Substitutions in a nanobody against the 8-oxo-dGTP pyrophosphatase MutT

The target was the NUDIX-family 8-oxo-dGTP pyrophosphatase MutT from Micromonosporaceae.

Target sequence: MFAPPTVTEETRHLTASVVVIDPHAVRVLLVHHNATGRLMFPGGHVDPNEAPHEAALRELREETGLTADLYPSGPVVVLPGMRVLPVPWLVAEIPAPAKPDRGPGRPAEPAHSHLDALYLATGDSRRVPVALESEVATAQWVRLLDLDTLPVRAEVPELAWAAFDAVTVGAGVAR

Starting nanobody, numbered sequentially along the chain: QVQLQESGGGLVQAGGSLRLSCAASGNISSFPDMGWYRQAPGKEREFVAAILRGDRLEYADSVKGRFTISRDNAKNTVYLQMNSLKPEDTAVYYCASLSSGYWGQGTQVTVSS

Predicted complex (target, then binder):
Amino acid sequence: MFAPPTVTEETRHLTASVVVIDPHAVRVLLVHHNATGRLMFPGGHVDPNEAPHEAALRELREETGLTADLYPSGPVVVLPGMRVLPVPWLVAEIPAPAKPDRGPGRPAEPAHSHLDALYLATGDSRRVPVALESEVATAQWVRLLDLDTLPVRAEVPELAWAAFDAVTVGAGVAR
Amino acid sequence: QVQLQESGGGLVQAGGSLRLSCAASGNISSFPDMGWYRQAPGKEREFVAAILRGDRLEYADSVKGRFTISRDNAKNTVYLQMNSLKPEDTAVYYCASLSSGYWGQGTQVTVSS
Repeated sequence: MFAPPTVTEETRHLTASVVVIDPHAVRVLLVHHNATGRLMFPGGHVDPNEAPHEAALRELREETGLTADLYPSGPVVVLPGMRVLPVPWLVAEIPAPAKPDRGPGRPAEPAHSHLDALYLATGDSRRVPVALESEVATAQWVRLLDLDTLPVRAEVPELAWAAFDAVTVGAGVAR
Repeated sequence: QVQLQESGGGLVQAGGSLRLSCAASGNISSFPDMGWYRQAPGKEREFVAAILRGDRLEYADSVKGRFTISRDNAKNTVYLQMNSLKPEDTAVYYCASLSSGYWGQGTQVTVSS
């Protein structure tokens, strides 16, 4: 056998995040994580026995103090005998870098990835976000027009504008 | 694929006017949210004006009352009317399709004092 080792347990972590758009103010809700130094969408790991959409909404509350209404992303179906859960707008695999050995008590950790379920939601930017998890992490409504001038994660401008388009086209399409 | 072509730039004296045009190829749905940005030598690109779906207009504070953005859907064209031009308006002006991330090549505007 010369094939590289297969992926073992815990090299892929299930995460969930949410793009919260205020379509009337043309703003998106972002959080600042000190470790990255960049603005990004709220989100985090999915807890045991938690559905991904529940994790996305929980992380939204924990990181910003706000709630939001999930926007439908997939087909609307009613199926007998089952509870249909909200469909992610996008699912992506995101690399998480290995941590080097940082001395005693801080051993090296292997590289892994996040299987991220990204949800789409609407919210009201008049509500002021407050980070509940950490005072060093900030949360803020950012104008979509300013995204190309701020230190955001690389995917944020494209995804925020796509989310705005999805929420406004789906809501505003003439009948 | 959308292609954006700016035109109408040039040299103008302070206090003068110019109208920039941005012609878009492709269908009208690639045109719902359009904006103008500018970049002066040695400076970062900055927002100037946008026309969003529903004809919502947004302007940078530095140009409010002097610049007007508009569009002609039949021609797939967005305009920037620039009045009362100042030397600090000198820059390359870029048209952008905001929701799709396409940018034009830019048109030079030079305002002489």

All structures and binding outcomes described here were predicted by computation, and none was measured.

1. R56K, in the nanobody's CDR2, left predicted binding essentially unchanged. Arginine had donated a hydrogen bond to the backbone of target H24, and lysine did the same, suggesting that either long, basic side chain could reach this loop. The starting design remained the template, the best design so far.

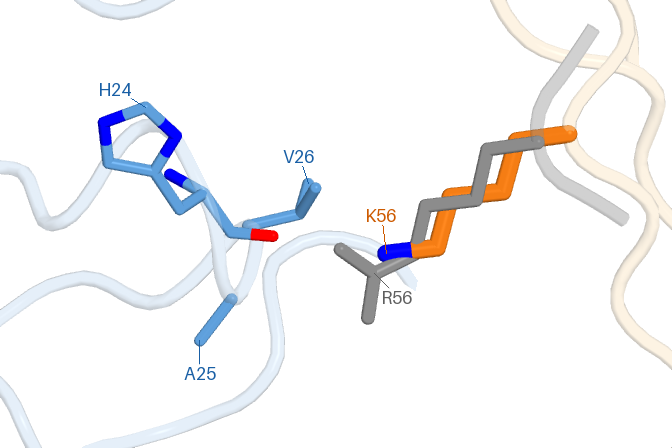
R56K beside target H24, A25 and V26, with the old side chain in gray, the new one in orange and target residues in blue. Throughout, dashed lines are the polar contacts of just the one model drawn; the description keeps to bonds found in a majority of the models.

2. R53Y, also in CDR2, was disfavored by the calculation. Arginine had formed a salt bridge with target D165, hydrogen-bonded to T168 and lain against F164 and T168. The variant could not be docked reliably and was dropped. Tyrosine cannot supply the salt bridge, on which this particular template may have depended.

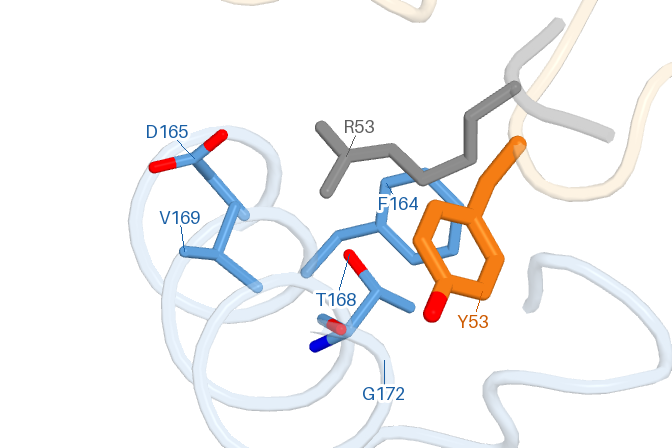
R53Y laid onto the earlier design's pose, with target F164, D165, T168, V169 and G172.

3. With R56T, the modelled interaction got weaker, and the template was kept. No dependable binding arrangement emerged. Threonine was probably too short to make the hydrogen bond to the target's H24 backbone that both arginine and lysine had provided.

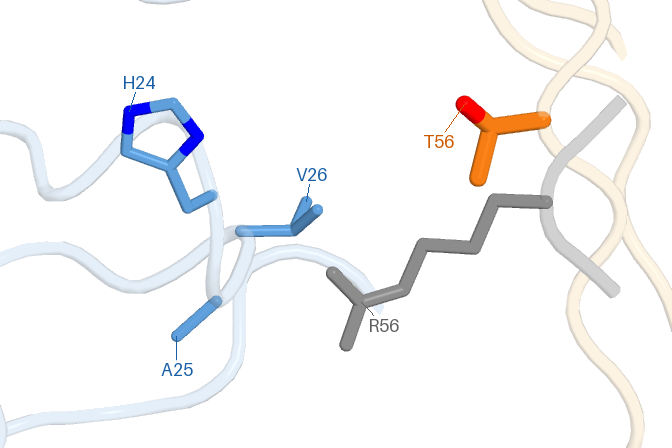
R56T near target H24, A25 and V26.

4. A50F in CDR2 lowered predicted affinity and was discarded. The alanine had rested against target L145, which nanobody F47 and E58 also touched. The variant's placement was uncertain, but a phenyl ring may have been too bulky for this already occupied space.

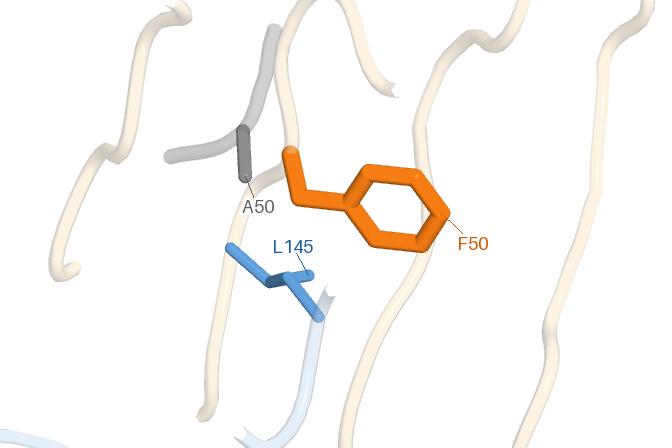
A50F next to target L145.

5. D33R in CDR1 strengthened predicted binding and became the template. Arginine retained the aspartate's contact with target W161 and added a salt bridge to D165, plausibly replacing repulsion with attraction. The pose also shifted: nanobody R56 gained a hydrogen bond to the target's P23 backbone, while S99 touched target P157 and bonded through its backbone to D148. Nanobody A50, L52 and R53 lost contact with target L145, V26 and F164, respectively.

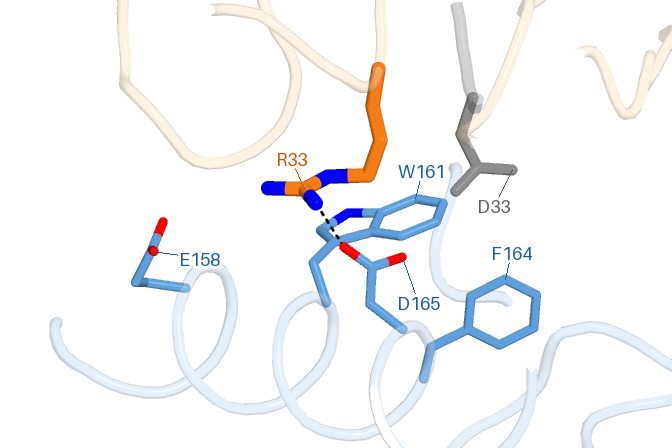
D33R with target E158, W161, F164 and D165.

6. For L52D in CDR2, predicted affinity was much lower, so leucine stayed. It had been lying against the aromatic rings of target W161 and F164. The variant had no well-defined pose, consistent with the cost of burying a carboxylate against a hydrophobic surface.

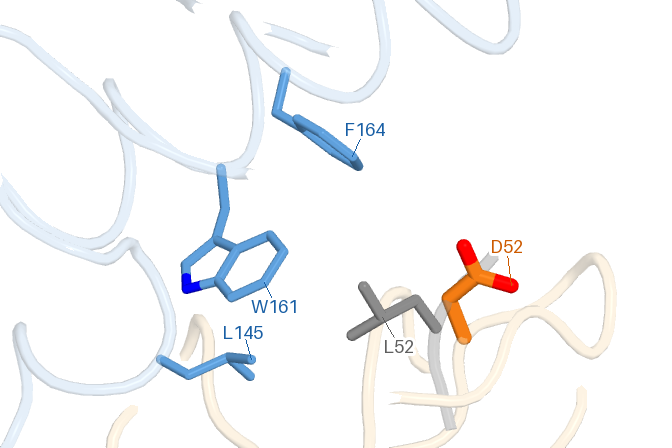
L52D laid onto the earlier design's pose, with target L145, W161 and F164.

7. The calculation favored R33N, which was carried forward. Asparagine still touched target W161 and replaced the salt bridge to D165 with a hydrogen bond, so a positive charge was evidently not required here. Nanobody L52 regained target V26, and framework R45 and W103 engaged target D148 through a salt bridge and packing, respectively. Nanobody S99 lost its links to target D148, P157 and E158. The benefit may have come from this wider rearrangement.

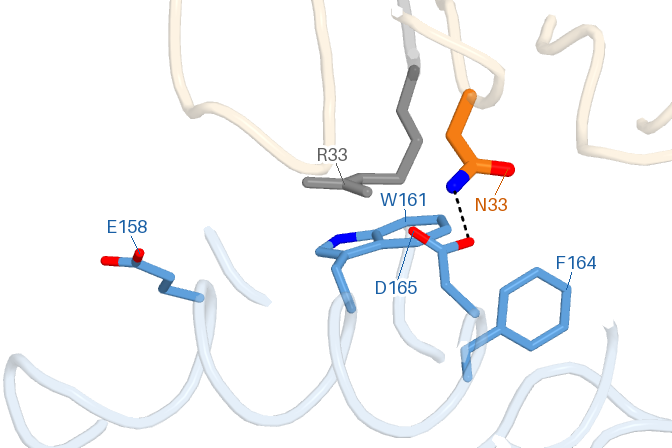
R33N with target E158, W161, F164 and D165.

8. L98I in CDR3 made the modelled interaction much weaker and was rejected. Isoleucine touched target W161, as leucine had, and nanobody S99 now met that ring too. The contacts alone did not explain the loss, although branching at the β-carbon may have altered the fit or the loop's conformation.

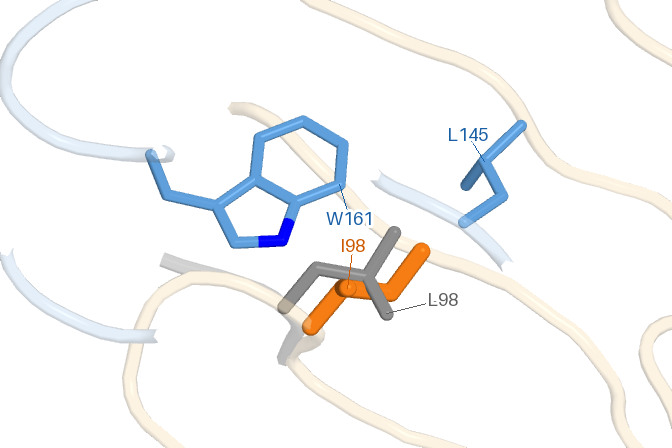
L98I beside target L145 and W161.

9. Predicted binding was weaker with L98V, leaving the template unchanged. Contact with target W161 again persisted, and nanobody S99 again joined it. Valine is also β-branched, and although its penalty was smaller than isoleucine's, both results suggested that leucine's shape mattered beyond its hydrophobicity.

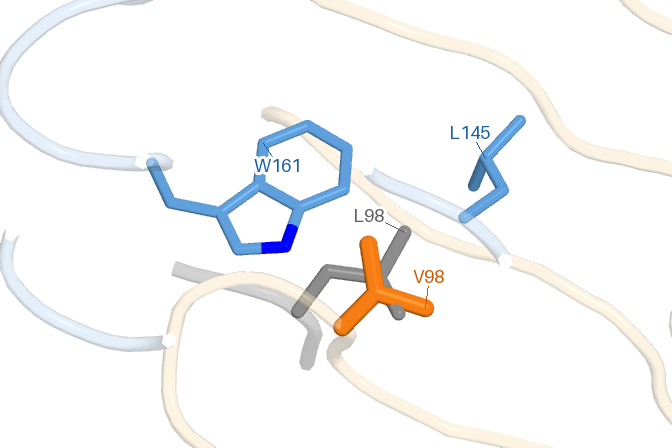
L98V beside target L145 and W161.

10. G101R in CDR3 raised predicted affinity and entered the template. Glycine had made no consistent target contact, whereas arginine formed a salt bridge with target D148 and lay along E158. Nanobody R45 gave up its own salt bridge to D148, and R53 no longer packed against target D165. A long cationic side chain appeared well matched to this acidic patch.

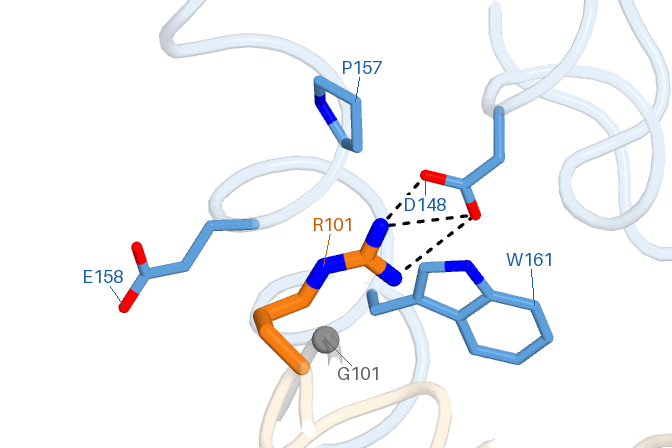
G101R with target D148, P157, E158 and W161.

11. L98I, made on the template that now carried R101, was strongly disfavored by the calculation and was not retained. Isoleucine touched target L145 as well as W161. However, nanobody S99 exchanged a hydrogen bond to target D165 for contact with W161, and R101 left target E158. The substitution seemed to disturb the neighboring CDR3 residues.

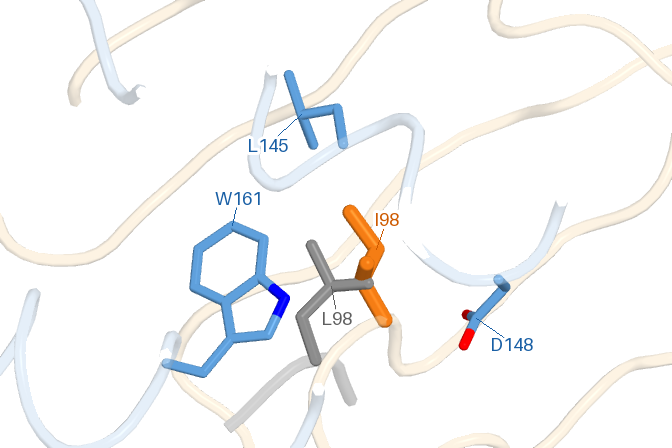
L98I with target L145, D148 and W161.

12. L98D gave much weaker predicted binding and was set aside. Aspartate made no lasting target contact, abandoning leucine's packing on target W161. Nanobody S99 moved from target D165 to W161, R53 packed against D165, and R101 switched its salt bridge from target D148 to E158. A short, charged side chain was presumably a poor partner for the indole ring.

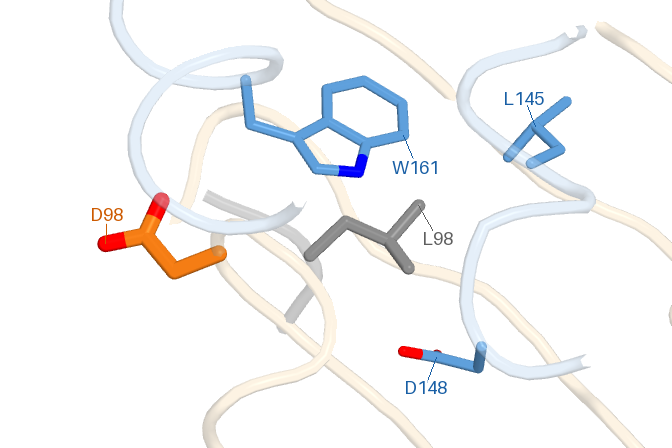
L98D with target L145, D148 and W161.

13. With N33S, predicted affinity was far lower, and asparagine was kept. Serine preserved both the contact with target W161 and the hydrogen bond to D165, so the contacts offered no explanation. The smaller side chain may simply have filled the site less well.

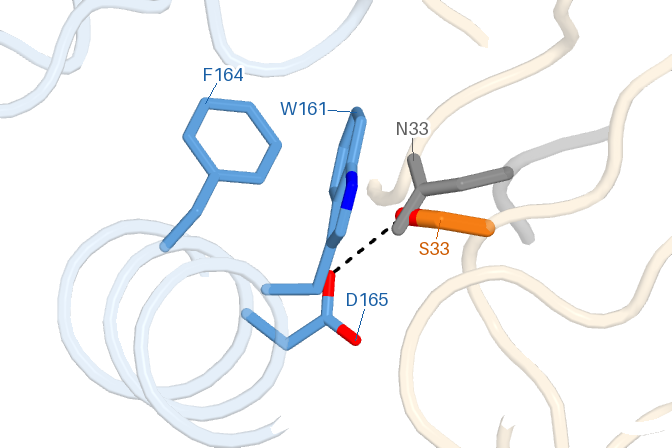
N33S near target W161, F164 and D165.

14. The modelled interaction got much weaker with S99Y in CDR3, which was not adopted. Serine's hydrogen bond to target D165 gave way to tyrosine packing on W161 and A162, while nanobody R101 moved from target E158 to P157. The added aromatic contact apparently did not compensate for losing a small donor beside the carboxylate.

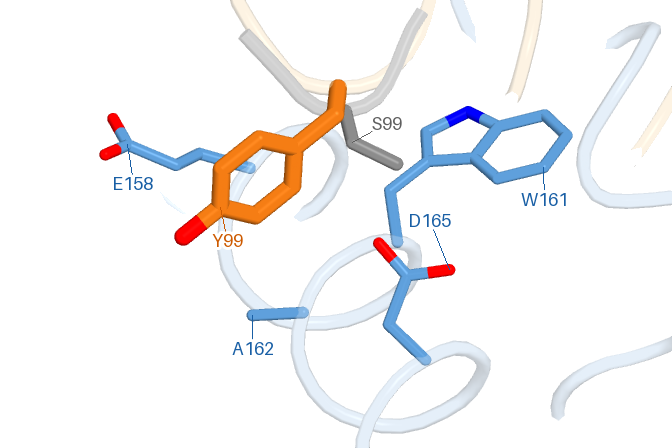
S99Y with target E158, W161, A162 and D165.

15. R101A weakened predicted binding, so arginine remained. Alanine held no target contact, losing the salt bridge to target D148 and the packing on E158. Nanobody A50 also left target L145, while R53 packed against D165. Together with the glycine comparison, this suggested that the benefit lay in arginine's reach and charge.

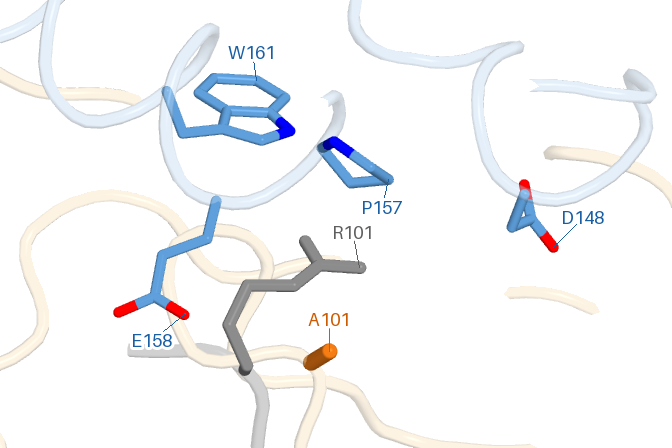
R101A with target D148, P157, E158 and W161.

16. R53Y, made on the template containing N33 and R101, was favored by the calculation and retained. Arginine had formed a salt bridge with target D165, hydrogen-bonded to T168 and touched V169. Tyrosine gave up the polar bonds and lay against T168 and V169, while nanobody P32 gained target V169 and N33 gained F164. The same substitution had been disfavored in variant 2. With nanobody N33 and S99 now bonding to D165, the salt bridge may have become dispensable.

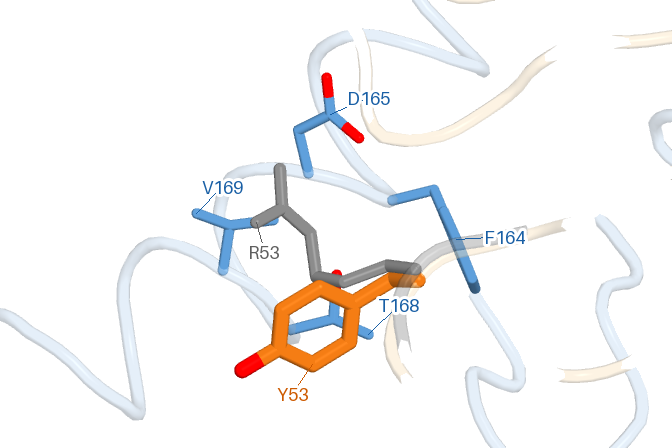
R53Y with target F164, D165, T168 and V169.

The best design overall was variant 16, which differed from the start by D33N + R53Y + G101R. Its predicted binding was much stronger than that of the starting nanobody, and its interface was modelled with confidence.

Final sequence: QVQLQESGGGLVQAGGSLRLSCAASGNISSFPNMGWYRQAPGKEREFVAAILYGDRLEYADSVKGRFTISRDNAKNTVYLQMNSLKPEDTAVYYCASLSSRYWGQGTQVTVSS

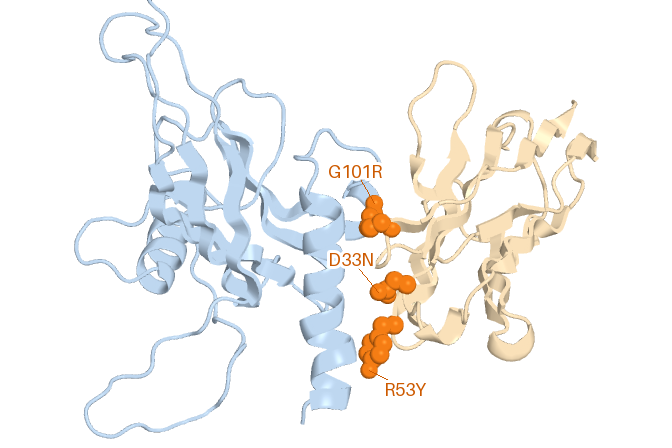
The whole final complex, with the target in pale blue, the nanobody in pale orange and the side chains that differ from the start as orange spheres.

The predictions favored a binder that covered the target's hydrophobic helical surface and paired with the acidic residues around it. Target W161 was met by nanobody L98, L52 and N33, with leucine preferred to every alternative tried at 98 and 52. Target L145 was enclosed by F47, E58 and a small A50, while Y37 bonded to its backbone. At target D165, the calculation preferred the neutral donors N33 and S99, and once these were in place it favored tyrosine at 53 against target T168 and V169. Long, basic side chains suited nanobody position 101, facing target D148 and E158, and position 56, reaching the target's H24 backbone.

The changes to avoid, according to the predictions, were aspartate at nanobody positions 33, 52 or 98, β-branched residues at 98, aromatic bulk at 50 or 99, and shortening of N33, R56 or R101.